# Tuning a nanobody against an Alkalibacillus competence protein

The target was a competence protein from Alkalibacillus: MSQNIDYKSEYIINDNTMAIKHYDKSSMFGSWILEDQTVYLCRKQPEEILNDSCLKKGLTTLDGRKKAVENLMGRKVRLPVPIENEYNSLFIPTTTRKRTRSDWISYRYIHRFYPNGNDFFSMIEFTNGKTVPFEMTKVIYDKQMLYAGFLLGYFYKKDDIS

The starting nanobody, numbered sequentially along the chain, was: QWQLVESGGGLVQAGGSLRLSCTASGFTLSTNFVGWYRQTAGNEREWVAFIVTDGSTYYADSVKGRFTISRDNAKNTVYLQMNSLKPEDTAVYYCAAEEPPKDFFSSKAPEYWGQGTPVTVSS

Computed backbone of the complex, before any changes:
Amino acid sequence: MSQNIDYKSEYIINDNTMAIKHYDKSSMFGSWILEDQTVYLCRKQPEEILNDSCLKKGLTTLDGRKKAVENLMGRKVRLPVPIENEYNSLFIPTTTRKRTRSDWISYRYIHRFYPNGNDFFSMIEFTNGKTVPFEMTKVIYDKQMLYAGFLLGYFYKKDDIS
Amino acid sequence: QWQLVESGGGLVQAGGSLRLSCTASGFTLSTNFVGWYRQTAGNEREWVAFIVTDGSTYYADSVKGRFTISRDNAKNTVYLQMNSLKPEDTAVYYCAAEEPPKDFFSSKAPEYWGQGTPVTVSS
């Protein structure tokens, strides 16, 4: 079965956005975008997409949101970042060897993680059954899940929804 | 062996028009993404327009409404029609082609680049 690939010059994260992954070695496209029902190639790089989305949805920048989460968590590491003001907009960064970029995974849509032994790539199965490779070790994945859980708990208590 | 060759550049007065051509040999343009880029001295290349395999076209904001990208499959050629030219359109224009990914996760794509064709727009 082949999946049709659609194209965009720019993209704003929405309720269907499951992952944003670098599309390397292309002068024309910078990102794969996985939605629940659709796959896109987008001209913009992943962090440009996240930043555009922060500006559109929250009148903030990606860097500003990263710093806010760092302050809240008391940590200066790669942390999940909320793209909207809602609970279901947490995006998990992968950690690459270069430390200059990340792919981004919607926490809400992660179903299962399959580590690949000593390989630098692991598979993430999404809630729609699709399985996608990411540069993420089990150790990093487990840390990101703990961070996301803490942030969701904080957001829940802040809204006084008990 | 494959090549991309641009042509149609030159000197034109502001408000004028030029048509750039990009012809491929050794591979088929209609099965590739094809883009036009431009570069001024001391700056990074700037994306101008591209056409994808289904014929859909996309433009940078700075050229929308003035430039049109099109493809002639019989001639294995992509064109950039540049109208209402401004001095800031002065640059070396490059054509590039890229094979579409084979599947959802492919990140490796061969790129083909032309040598560039200079365009000068005088006031």

All structures and mutation effects described here came from computational prediction, and none was measured.

1. Val52 to Tyr, in the nanobody's CDR2 loop, was predicted to bind much worse than the starting design, which served as the first reference. The valine had rested against the target's Tyr7, whereas the mutant could not be placed on the target with confidence. A large aromatic ring may not fit in a space that suited a short, branched side chain.

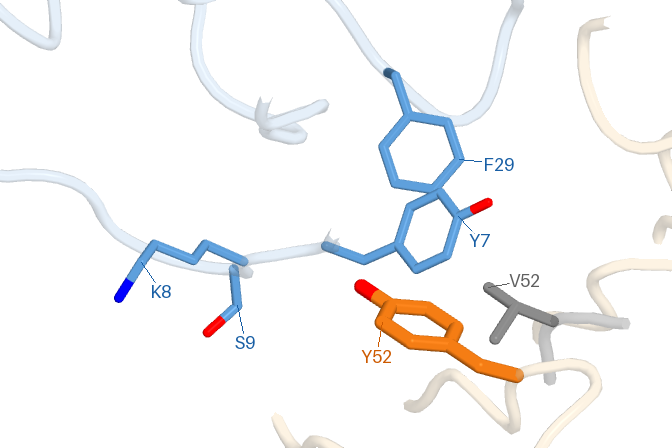
Val52 to Tyr beside target Tyr7, Lys8, Ser9 and Phe29, with the old side chain in gray, the new one in orange and the target's residues in blue. Throughout, dashed lines are the polar contacts of just the one model drawn; a bond that most other predictions lack is treated as absent in the text.

2. Val34 to Thr, in CDR1, was predicted to weaken binding. The valine had only grazed the target's Met28, and the mutant gave no reliable complex, so the contacts explained little. Threonine has nearly the same shape but carries a hydroxyl in place of a methyl, which might have disturbed the nanobody's own packing.

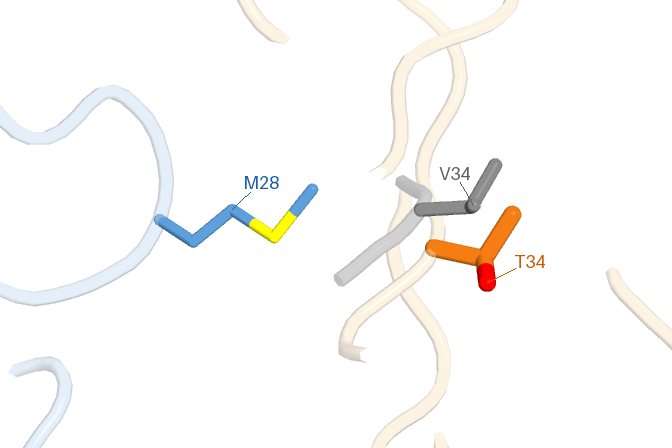
Val34 to Thr, shown with target Met28.

3. Phe104 to Ile, in CDR3, left predicted binding about the same. The ring had lain on a hydrophobic patch formed by the target's Trp32, Leu34, Val39 and Val132, of which isoleucine kept Trp32 and Leu34. Elsewhere, the binder's Phe105 lost contact with target Val132, while its Glu111 gained packing against target Ser27. A smaller hydrophobic residue apparently sufficed in this setting, but it offered no advantage and phenylalanine stayed.

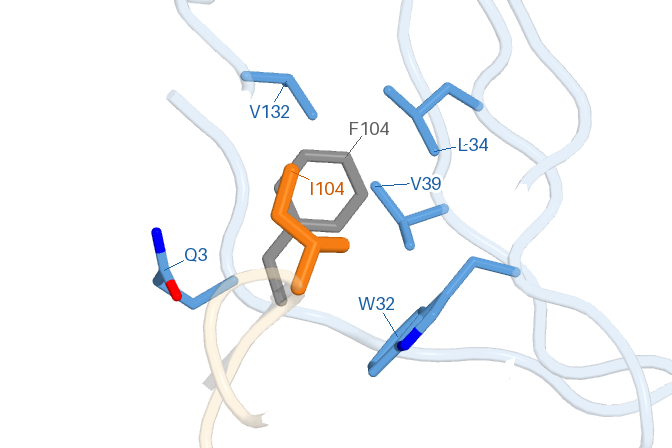
Phe104 to Ile among target Gln3, Trp32, Leu34, Val39 and Val132.

4. Pro101 to Phe, also in CDR3, had a large negative predicted effect. Proline had nestled against the target's Tyr23, Trp32 and Leu41, and with phenylalanine no convincing binding arrangement emerged. Proline both restrains the backbone and offers a compact nonpolar surface, so the mutation may have loosened the loop while crowding the site.

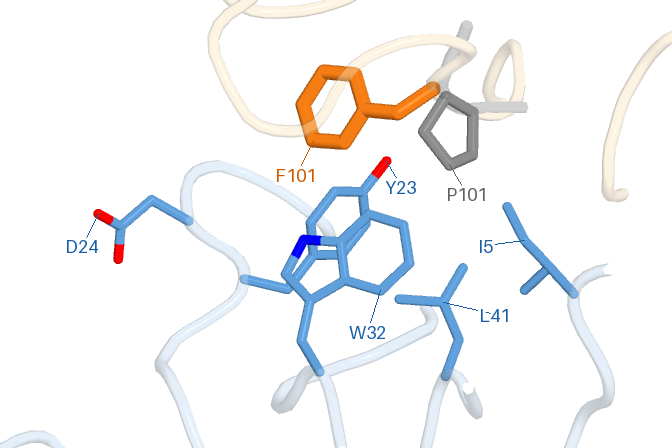
Pro101 to Phe, overlaid on the reference's pose, with target Ile5, Tyr23, Asp24, Trp32 and Leu41.

5. Pro101 to Val was predicted to bind worse, though the drop was smaller than with phenylalanine. The mutant's position was too uncertain to tell whether valine still reached the target's Tyr23, Trp32 and Leu41. Since valine is nonpolar and close to proline in size, the result suggested that the ring's shape or rigidity also mattered.

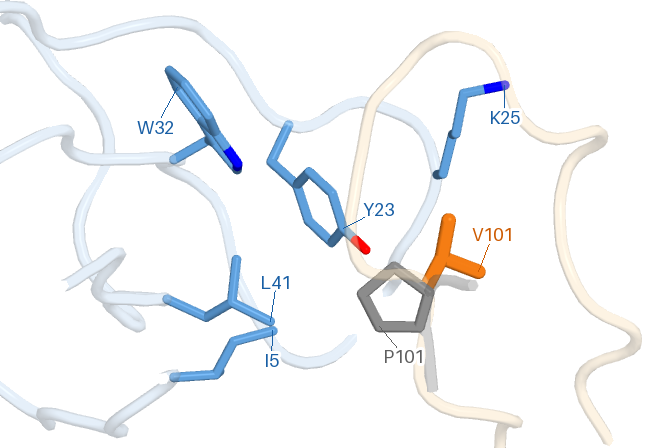
Pro101 to Val near target Ile5, Tyr23, Lys25, Trp32 and Leu41.

6. Glu98 to Asp, near the start of CDR3, was predicted to weaken binding greatly. Glutamate had formed hydrogen bonds with the target's Tyr23 and Ser26 while lying against Ser26 and Met28. The mutant yielded no trustworthy structure for comparison. Aspartate keeps the charge but is one methylene shorter, so it plausibly lacked the reach to make those bonds.

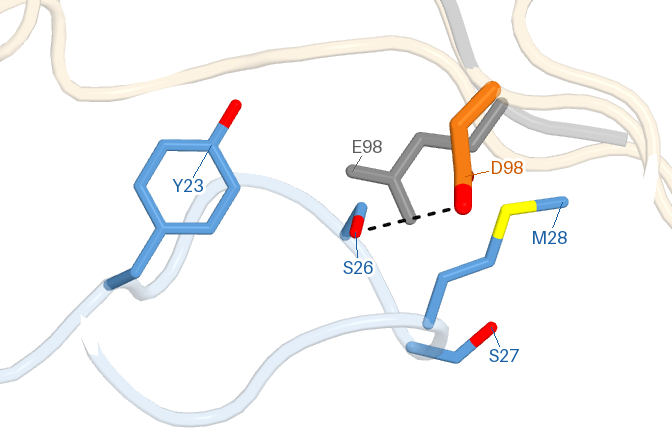
Glu98 to Asp with target Tyr23, Ser26, Ser27 and Met28.

7. For Pro101 to Gly, the predicted effect was strongly negative. Glycine has no side chain to offer the target's Tyr23, Trp32 and Leu41, and the modelled complex was poorly defined. Losing both the packing surface and the backbone restraint would explain why it fared worse than valine, which at least kept some nonpolar bulk.

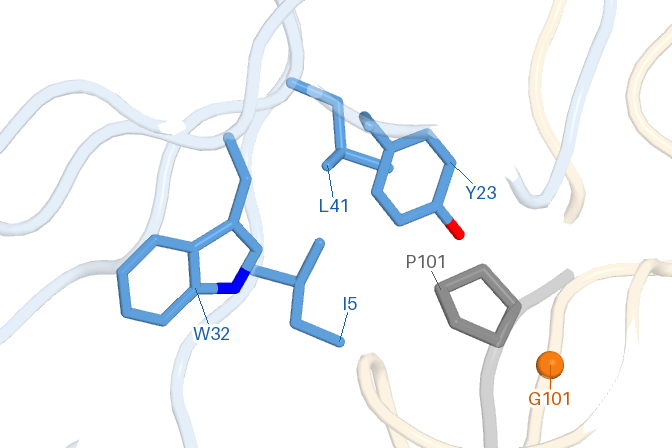
Pro101 to Gly beside target Ile5, Tyr23, Trp32 and Leu41.

8. Ala109 to Glu, in CDR3, was predicted to bind much worse. Alanine had made only glancing contact with the target's Tyr23 and Lys25, and the mutant had no dependable placement. An acid near a lysine might seem attractive, but a salt bridge needs suitable geometry as well as opposite charges. The position may tolerate extra bulk or charge poorly, although the contacts did not establish this.

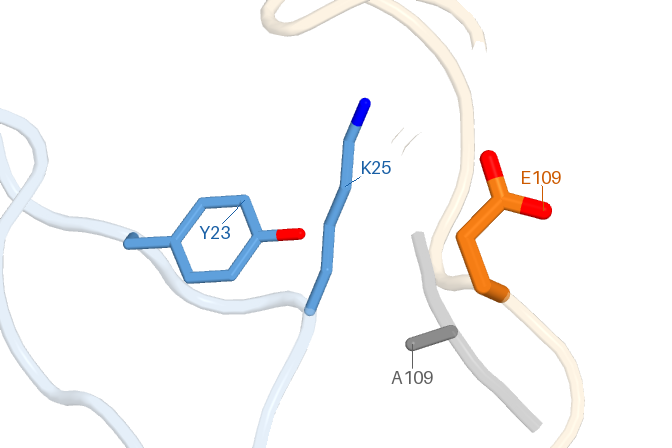
Ala109 to Glu next to target Tyr23 and Lys25.

9. Lys108 to Ser, in CDR3, was predicted to strengthen binding, and this mutant became the reference. The binder's lysine had sat close to the target's Lys25, bringing like charges together, whereas the small, neutral serine lightly brushed target Tyr23, Asp24 and Lys25. Relief of that repulsion was a likely reason for the gain. Contacts also changed along the loop: the binder's Phe104 picked up target Gln3 and Ile5 while leaving Val132, and its Phe105 exchanged target Pro133 for Lys21.

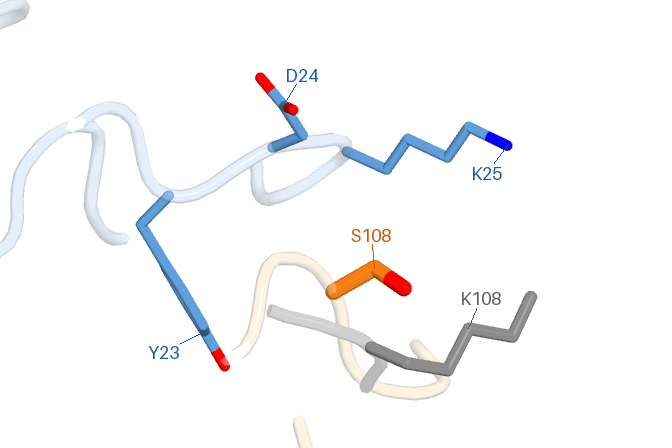
Lys108 to Ser alongside target Tyr23, Asp24 and Lys25.

10. Val52 to Leu, made in CDR2 with Ser108 in place, had a strongly negative predicted effect. Valine had packed against the target's Tyr7, but the leucine mutant could not be positioned reliably. Leucine is only one carbon larger and branches farther from the backbone. Together with the tyrosine result, this pointed to a tight site where being hydrophobic was not enough.

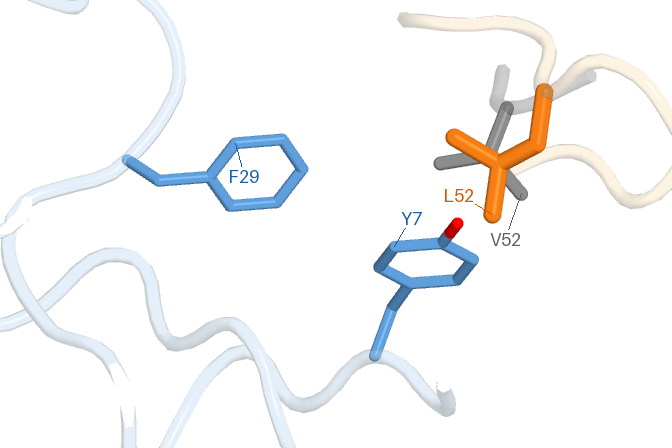
Val52 to Leu with target Tyr7 and Phe29.

11. Phe104 to Ile, now tried alongside Ser108, was predicted to bind worse. In this reference the ring touched the target's N-terminal Met1, Ser2, Gln3 and Ile5, as well as Trp32 and Val39. Isoleucine kept Trp32 and Val39 and added Val132, but lost the N-terminal segment. The binder's Phe105 also gave up target Lys21, Trp32 and Leu34 while gaining Pro133. A previously neutral mutation had become costly, perhaps because the loop's new packing depended more on the full ring.

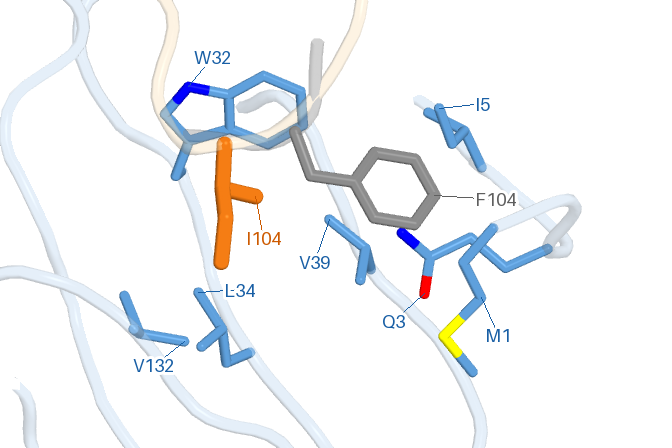
Phe104 to Ile among target Met1, Gln3, Ile5, Trp32, Leu34, Val39 and Val132.

12. Phe105 to Tyr, in CDR3, was predicted to weaken binding sharply. Phenylalanine had been surrounded by the target's Met1, Lys21, Trp32, Leu34, Val39 and Val132. Tyrosine instead hydrogen-bonded to the backbone of target Thr131 and lay against only Val132 and Pro133. The neighbouring binder Phe104 lost target Gln3 and Ile5, though it gained Val132 and a backbone hydrogen bond to Trp32. The hydroxyl probably drew the ring away from its hydrophobic seat, at a cost the new bonds did not repay.

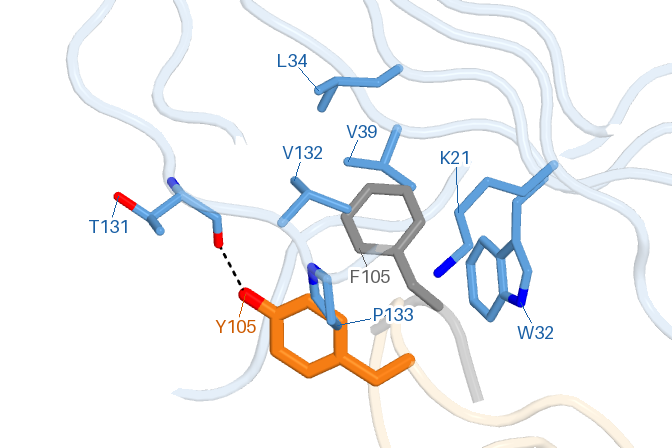
Phe105 to Tyr with target Lys21, Trp32, Leu34, Val39, Thr131, Val132 and Pro133.

13. Phe50 to Met, in CDR2, was predicted to bind better and joined Ser108 in a new reference. Phenylalanine had contacted the target's Phe29 and Arg43. Methionine kept both and also reached Met28, while the binder's Val52 gained contact with target Phe29. A flexible, unbranched side chain may have followed the contour of this target loop more closely than a rigid ring could.

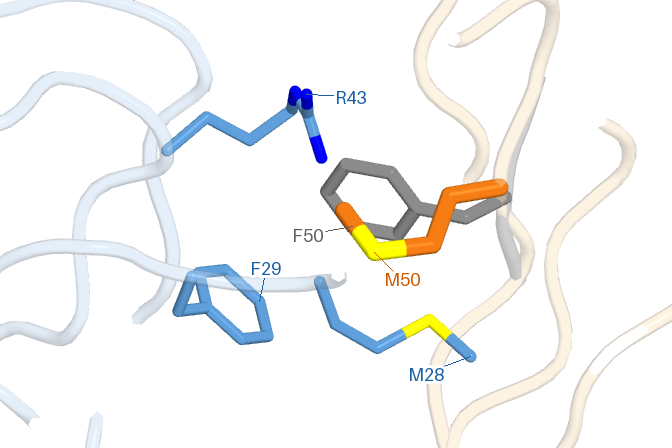
Phe50 to Met beside target Met28, Phe29 and Arg43.

14. With Ala109 to Asp, in CDR3, the predicted effect was large and negative. Alanine had just skimmed the target's Tyr23, and aspartate found no consistent partner. The binder's Phe104 lost target Gln3 and Ile5 and its Phe105 lost Leu34, although its Glu98 gained packing against target Ser26. As with glutamate, a larger, acidic residue here may have unsettled CDR3, affecting contacts several residues away.

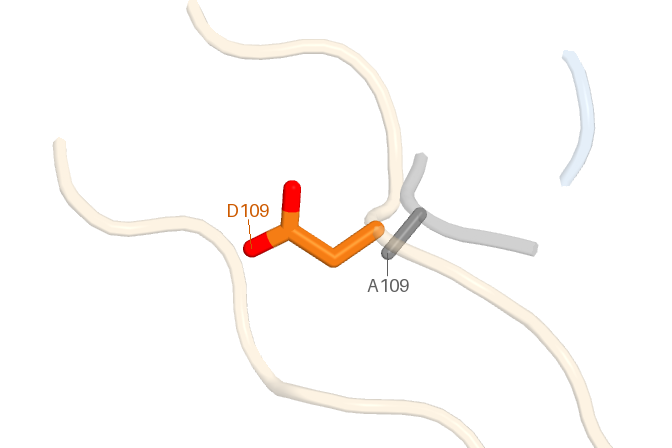
Ala109 to Asp, with no target residue near enough to be drawn.

15. Gly35 to Val, at the end of CDR1, was predicted to bind far worse. Glycine had scarcely met the target's Met28. Valine pressed against it, but the nanobody shifted on the target. The binder's Phe33 lost target Tyr7, and its Tyr37 lost hydrogen bonds to the backbone and side chain of target Ser27. New contacts appeared from binder Met50 to target Tyr7 and from binder Phe104 to target Lys21 and Leu34, yet they did not appear to compensate. Glycine probably left room that the target loop needed.

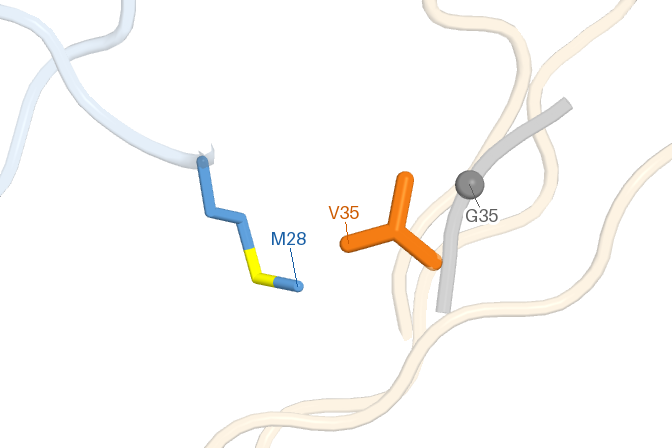
Gly35 to Val, shown with target Met28.

16. Ser107 to Asn, in CDR3, left predicted binding essentially unchanged, and serine was retained. Both residues made only marginal contact with the target's Tyr23 and Asp24. That was consistent with a position at the rim of the interface, where either small polar side chain would do.

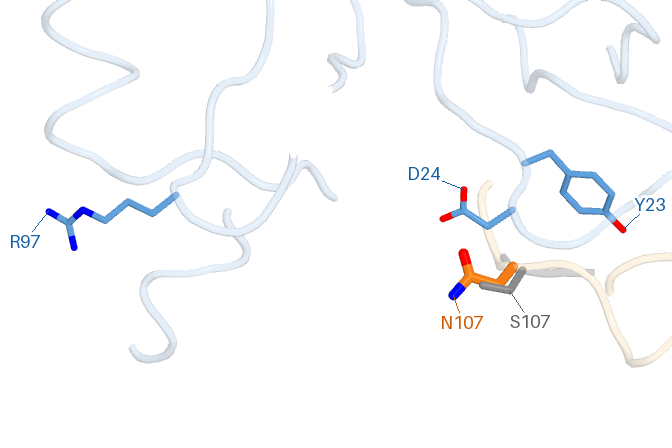
Ser107 to Asn near target Tyr23, Asp24 and Arg97.

The best design overall carried Lys108 to Ser and Phe50 to Met, and it was predicted to bind much better than the start. Its sequence was: QWQLVESGGGLVQAGGSLRLSCTASGFTLSTNFVGWYRQTAGNEREWVAMIVTDGSTYYADSVKGRFTISRDNAKNTVYLQMNSLKPEDTAVYYCAAEEPPKDFFSSSAPEYWGQGTPVTVSS

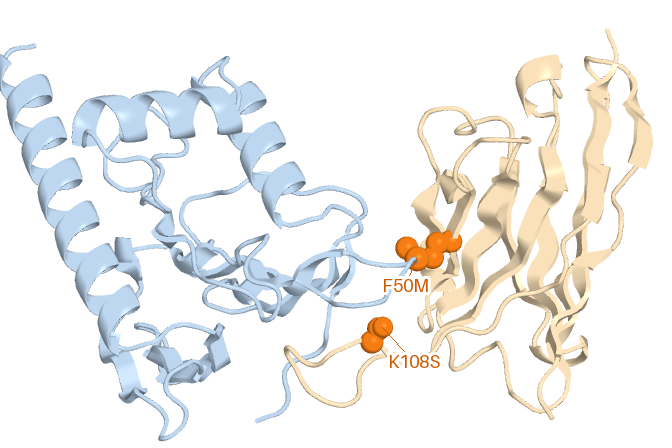
The whole final complex, with the target in pale blue, the nanobody in pale orange and the changed side chains, Met50 and Ser108, as orange spheres.

The final interface was modelled with moderate confidence, so its details deserve some caution. In CDR3, the predictions favored a hydrophobic cluster over the target's strands around Trp32. The binder's Pro101 lay against target Tyr23, Trp32 and Leu41, its Phe104 reached toward Gln3 and Ile5, and its Phe105 covered Leu34, Val39 and Val132. Proline outranked every replacement tried, and once Ser108 was present, phenylalanine was preferred to isoleucine at 104 and to tyrosine at 105.

Along the target loop from Tyr23 to Ser27, the predictions favored hydrogen-bonding partners of suitable length and charge. That meant glutamate at binder position 98 and a small, neutral, polar residue at 108, where serine bonded to the backbone of target Asp24 and Lys25 in the final model. The binder's Tyr37 and Glu111 bonded to target Ser27, and its aromatic Phe33, Trp47, Tyr58 and Trp113 added packing, though none of these was mutated. In CDR2, flexible Met50 suited target Met28, Phe29 and Arg43, while compact Val52 suited target Tyr7 and Phe29.

The predictions argued against a positive charge at binder position 108 beside target Lys25, acidic residues at 109, a polar replacement for Val34, and extra bulk at 35 or 52. Even Gly35 and Ala109, which hardly touched the target, fared much better than the larger residues tried in their place.